An arginine on a helix of the target, a bacterial PqqD family protein, marked this binding site. It sat beside a hydrophobic patch, where the starting nanobody's CDR3 loop met it with a tryptophan and with backbone hydrogen bonds.

Target sequence: MKKSEVEKSKINLLDLIPVRNIKWEKKEDGLIILFKPKFEHAFFKKYVLPRLKKPYYKIKLDHVGSFTWELCDGSLRVKEVAKNLKDKFGEDVEPLYDRLALFLKSLEKTHLIFYKRQNK

Starting nanobody: QLQLQESGPGLVKPSETLSLTCTVSGGSIDLLYDLWGWIRQPPGKGLEWIGHIFDGGSTEYNPSLENRVTISVDTSKNQFSLKLSSVTAADTAVYYCARTTLEEPWGNHRGQGTLVTVSS

Predicted structure:
């Protein structure tokens, strides 16, 4: 890729707006629990998942993950999420952009978040 | 306690494939929650994330390496692996296998590392 295309791609990622896309709770200690469905494929989700006693995995996020998750409310661009992380945790979140990008990409690929278009 | 141990050849010739295995003990490889991946540190440089496998076999690779990288898992042996093709001297580094959880997105649970030198 040309240098300008790489820079444009980074800017476009930073302008995306992450939105939570699963059931979750905030506990009294301030930490977030996610309820990830055991199946994502439409067939298994429709026909198998409702027959399970425990259709979800519970995932308790640590303080950094919980803070990030709460910011993914559809009101902030990734760039703004990153700034809030740096302001809150300082050097403990470095290398910030690489780790945040990987985290958000993994969440999006597993359907725990989605991205809004820039003008919504 | 879950332990990660890298294994594989410490010397690889240019143009050949670097192949490493991570053996996991004290716990099982769980692709539903956890990210199982590889990082490296070239001499005198910072850590570079290579990629990970998650969510039943999905992979995410560092874009700078993605054309040359394959990460795979063998759950029957409780192992996962890295193959990096067409290596050059620039691929000389200490290679670490790592586990990252959704619970601790900035967590850093990794093996001791293994030096791989690319040389004739």

All structures and binding effects here were model predictions, and experiments might show something different. Numbering runs sequentially along each chain and follows no antibody scheme.

The first candidate carried E103→D in CDR3. The binder's E103 lay against target I59 and K60 and shared a backbone hydrogen bond with target D62. Basically, the swap pushed predicted binding sharply downward. No reliable pose emerged. Since the charge was unchanged, glutamate's extra length or its backbone preferences may have mattered.

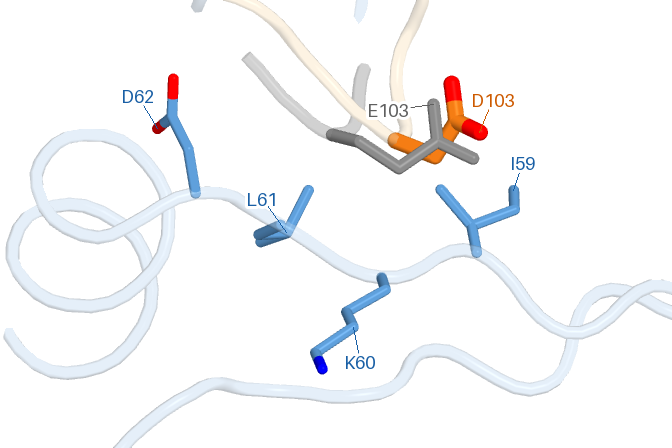
E103→D near target I59, K60 and D62, with the old side chain gray, the new one orange and target residues blue. Each close-up shows one of several predicted models, with close polar atoms joined by dashes; only those that persist from model to model count as bonds in the text.

Next came E60→D + W106→F. In CDR2, binder E60 touched target K105 and formed a salt bridge with K109. Binder W106 nestled among target V64, L85, V93, R99 and L100, hydrogen-bonding to the V93 backbone. Modelled binding with this pair worsened greatly, and the nanobody could not be placed with confidence. Phenylalanine lacks the indole NH, a plausible cause, though neither swap was tested alone.

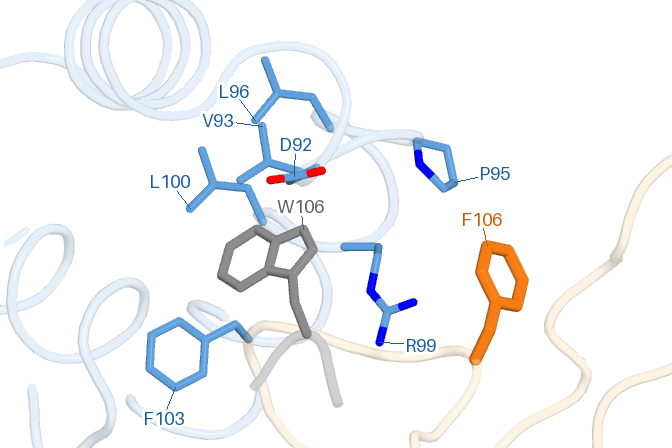
W106→F laid onto the earlier pose, near target V93, R99 and L100.

Y33→W + W106→M changed the same tryptophan along with a CDR1 tyrosine that rested on target Y57 and I59. Against the target, this variant was predicted to perform far worse than the running best. It had no dependable pose. Flexible methionine may have replaced the broad ring poorly, but the added bulk at binder position 33 could also have hurt.

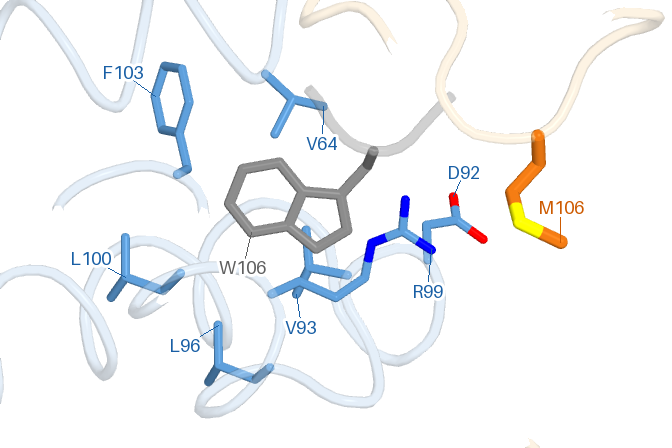
W106→M laid onto the earlier pose, near target V64, V93 and R99.

P105→V + W106→Q replaced the tryptophan and the adjacent proline, which contacted target G65 and F103 and hydrogen-bonded through its backbone to target R99. The computed call was much worse. With no trustworthy pose, a loosened loop and a polar amide in a greasy pocket both remained possible reasons.

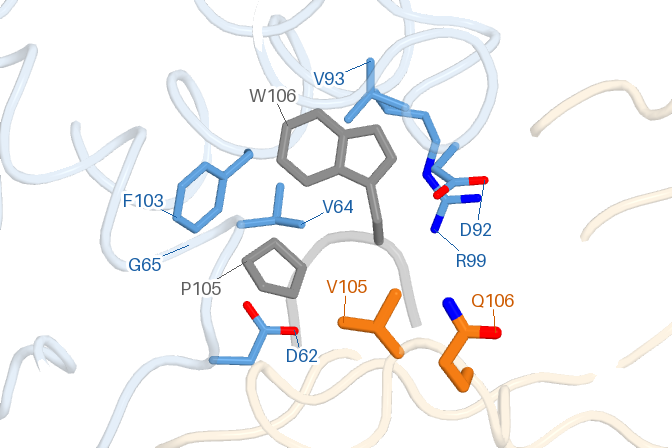
P105→V + W106→Q laid onto the earlier pose, near target G65, V93, R99 and F103.

P105→Q changed only the proline lying against target G65 and F103. The takeaway was that predicted binding deteriorated severely. The complex was left uncertain, but proline's compact ring probably both shaped the loop and fitted closely against the target helix.

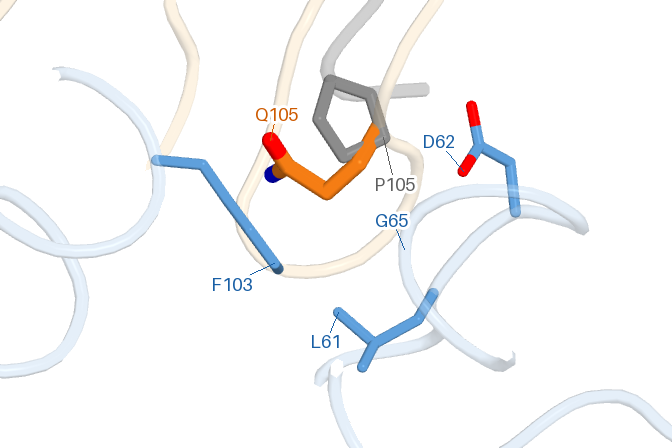
P105→Q beside target D62, G65 and F103.

L35→V shortened a CDR1 leucine that only grazed target S106. The swap pushed expected binding upward, and this candidate became the running best. The valine settled against the target's L102, suggesting that a side chain branched close to the backbone suited that nonpolar neighbour.

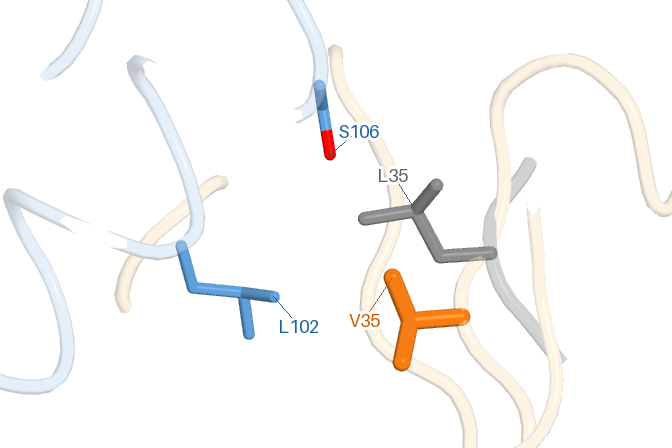
L35→V beside target L102 and S106.

On that background, E103→R reversed the charge of the binder glutamate lying along target I59 and K60. Predicted binding with arginine worsened steeply, and no credible pose was found. Repulsion from target K60 may have contributed, although the aspartate result suggested that shape counted as well as charge.

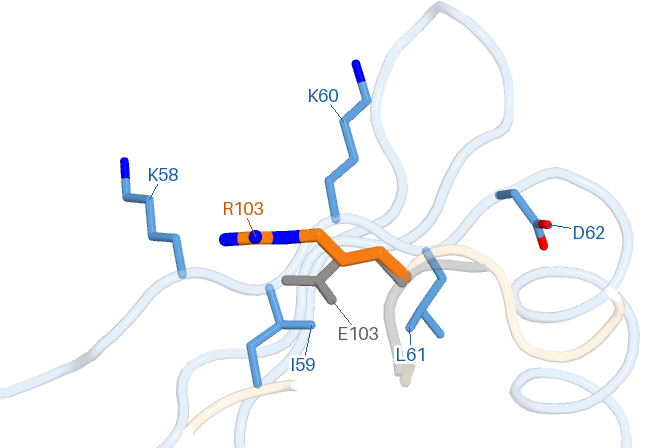
E103→R near target K58, I59, K60 and D62.

T100→L enlarged a CDR3 threonine that made only glancing contact with target R99. In the model, this variant performed far worse than the running best and could not be positioned reliably. So light a contact did not explain the loss; perhaps leucine crowded the arginine or distorted the loop.

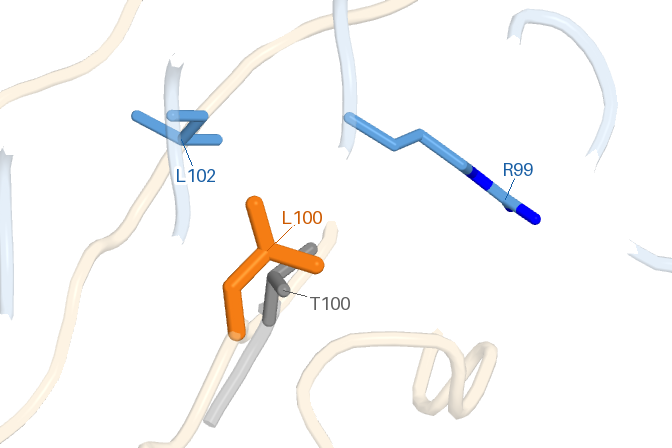
T100→L near target R99 and L102.

Y33→T + L102→F altered two binder residues that shared target I59. In the running best, the tyrosine also touched target K36 and T110, and the leucine touched target F103 and L107. The call on predicted binding was far worse. The threonine made no lasting contact, while the phenylalanine met target I59 and S106. The nanobody shifted, bringing its framework W49 against target D98 and breaking the backbone bond between its P105 and target R99. Either size change could have upset the fit.

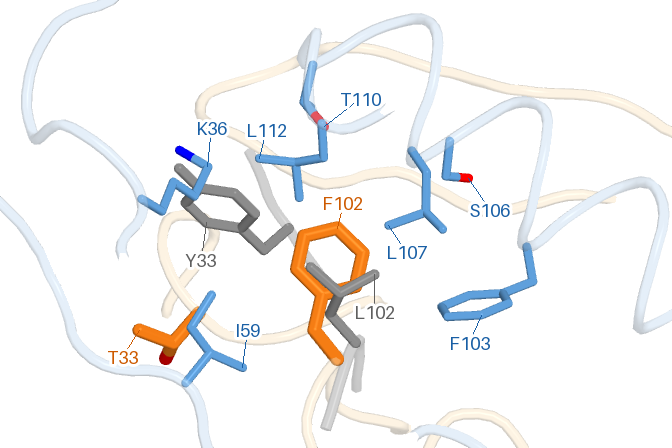
Y33→T + L102→F among target K36, I59, F103, S106 and T110.

V35→I + G107→K extended the valine touching target L102 and replaced a CDR3 glycine whose backbone bonded to target R99. Here, modelled binding held about steady, and neither swap was kept. Isoleucine preserved the valine's contact. The lysine merely brushed target R99, but binder N108 gained a hydrogen bond to that arginine, possibly offsetting the lost one.

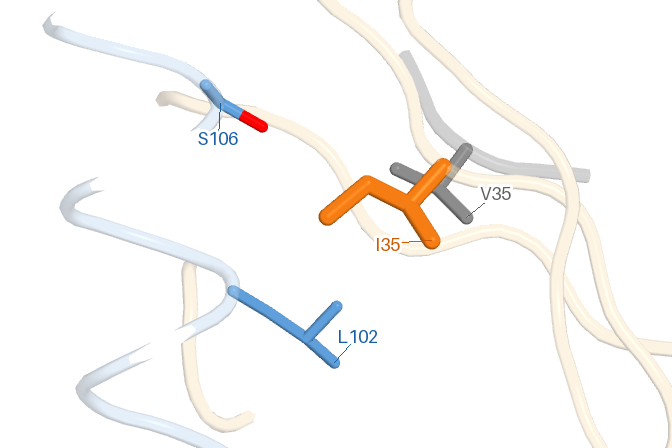
V35→I beside target L102 and S106.

E103→K returned to the binder glutamate that met target I59, K60 and the D62 backbone. Lysine drove predicted binding far downward, leaving no convincing pose. Together with aspartate and arginine, it suggested that this position needed both glutamate's reach and a charge compatible with target K60.

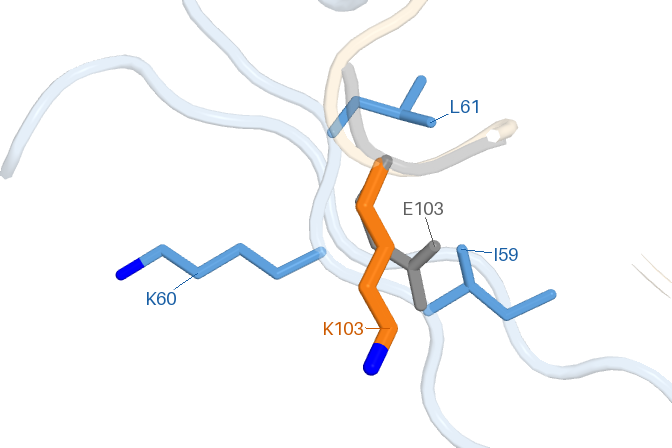
E103→K near target I59, K60 and L61.

E104→S + N108→E changed two CDR3 residues: the glutamate lay against target D62, and the asparagine had no consistent partner. Computed binding with the pair worsened. The serine hydrogen-bonded to target D62 and the new glutamate formed a salt bridge with target R99. However, binder P105 lost its backbone bond to that arginine, binder D55 lost its salt bridge to target K109, and packing around CDR1 and CDR2 rearranged. Those wider changes may have outweighed the local gains.

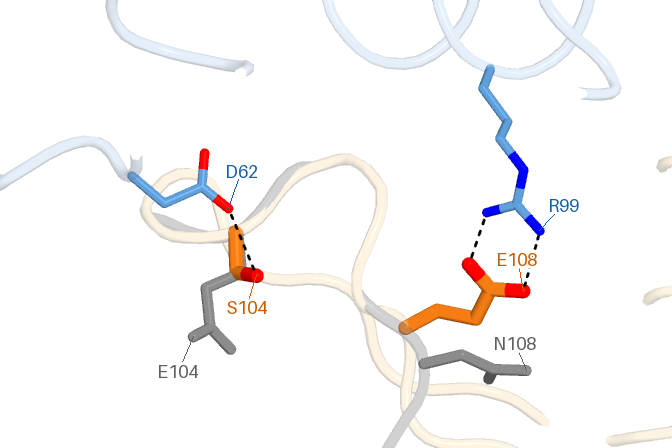
E104→S + N108→E with target D62 and R99.

Y33→Q + L102→D replaced the binder tyrosine touching target K36, I59 and T110 and the binder leucine touching target I59, F103 and L107. This variant was predicted to fare much worse than the running best, and its placement was unresolved. Burying a carboxylate among hydrophobic residues would probably be costly, as might losing the aromatic ring.

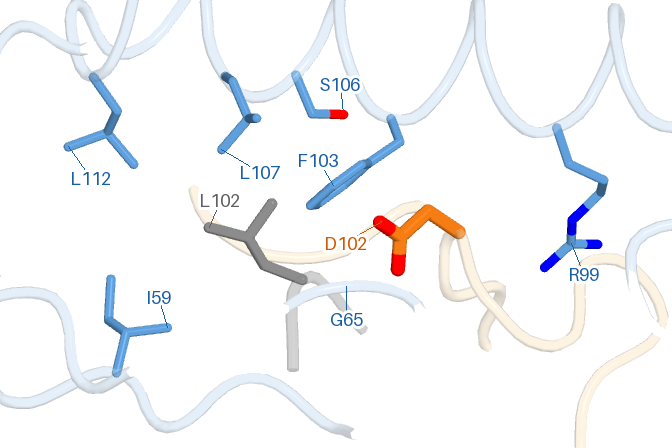
Binder L102→D laid onto the earlier pose, near target I59, F103 and L107.

H52→F + G107→Q changed a CDR2 histidine resting on target L102 and the glycine bonded to target R99. The modelled call was worse. Phenylalanine kept the histidine's contact, while glutamine only skimmed the arginine and binder N108 bonded to it instead. The same rearrangement had accompanied G107→K without a net loss, which cast suspicion on H52→F, though the contacts did not settle it.

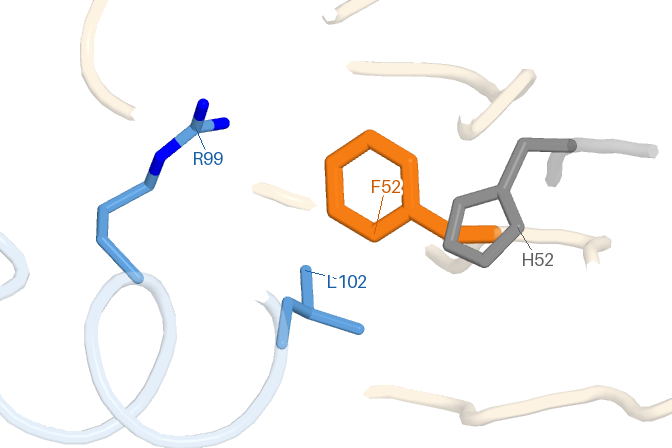
H52→F near target R99 and L102.

D55→G removed a CDR2 side chain that lay against target K109 and formed a salt bridge with it. The upshot was that predicted binding improved, and the swap joined L35→V in the running best. Glycine hardly reached the lysine, but binder F54 now leaned on it. Extra room or backbone freedom may have allowed packing worth more than the salt bridge.

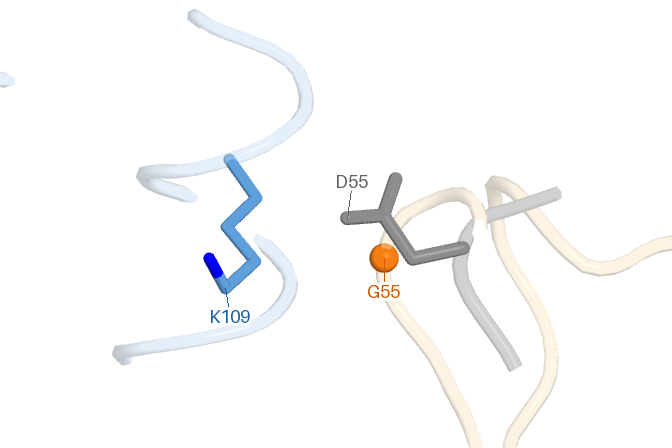
D55→G beside target K109.

T101→S + N108→E altered two CDR3 residues that had no persistent target contact. Together they pushed computed binding upward, and both were carried forward. The serine still had no steady partner, the glutamate formed a salt bridge with target R99, and binder F54 gained contact with target S106. The charge pair was a plausible reason, but N108→E was never tested alone and had also appeared in a losing pair with E104→S.

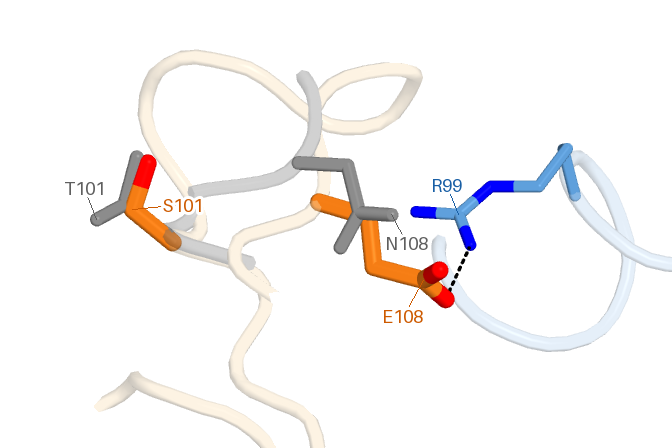
T101→S + N108→E with target R99.

P105→L put a larger hydrophobic residue in place of the binder proline that met target G65, F103 and R99. Expected binding with leucine worsened drastically, and no firm pose resulted. Polar and nonpolar replacements had both fared badly, pointing to proline's shape and rigidity.

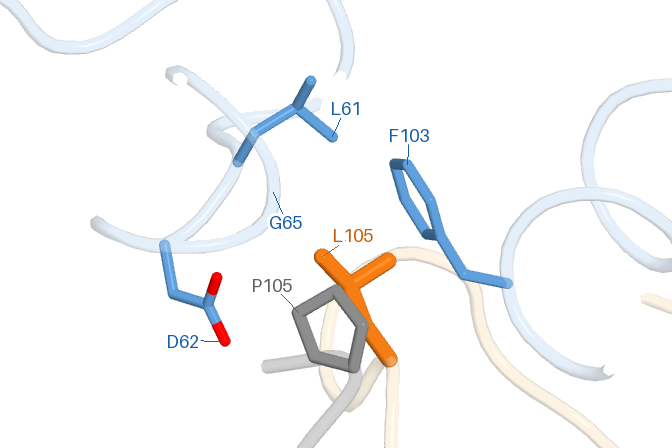
P105→L beside target D62, G65 and F103.

The best design overall carried L35→V + D55→G + T101→S + N108→E. It ranked far above the start in predicted binding and had a confidently modelled interface.

Final nanobody: QLQLQESGPGLVKPSETLSLTCTVSGGSIDLLYDVWGWIRQPPGKGLEWIGHIFGGGSTEYNPSLENRVTISVDTSKNQFSLKLSSVTAADTAVYYCARTSLEEPWGEHRGQGTLVTVSS

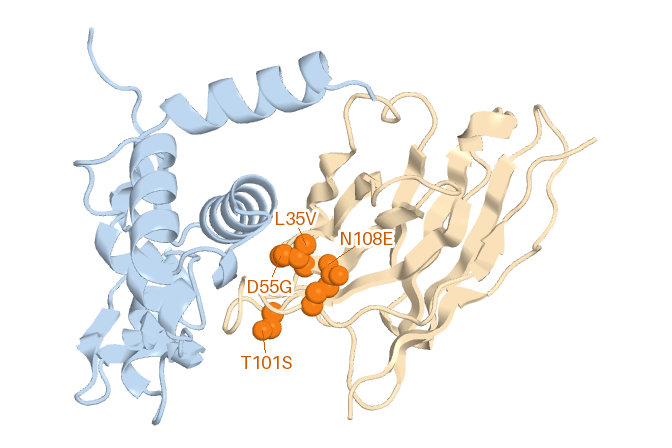
The whole final complex, with the target pale blue, the binder pale orange and side chains that differ from the start as orange spheres.

Against this target, the predictions favored an interface centred on the binder's CDR3. They preferred glutamate at 103 along target I59 and K60, and proline at 105 against target G65 and F103. On the evidence of paired swaps, they also favored tryptophan at 106 in the hydrophobic pocket, with leucine at 102 and tyrosine at 33 around target I59. In the best design, target R99 was held by the binder's T100, the backbones of P105 and G107, and an acidic E108, with E104 left in place.

Around that core, the predictions favored a β-branched hydrophobic residue at binder position 35 facing target L102, and glycine at 55, with binder F54 and E60 engaging target K105 and K109. They argued against shortening binder E103 or reversing its charge, replacing P105, or putting leucine at 100. Less directly, they also argued against shrinking binder W106 or making binder position 102 charged or bulkier.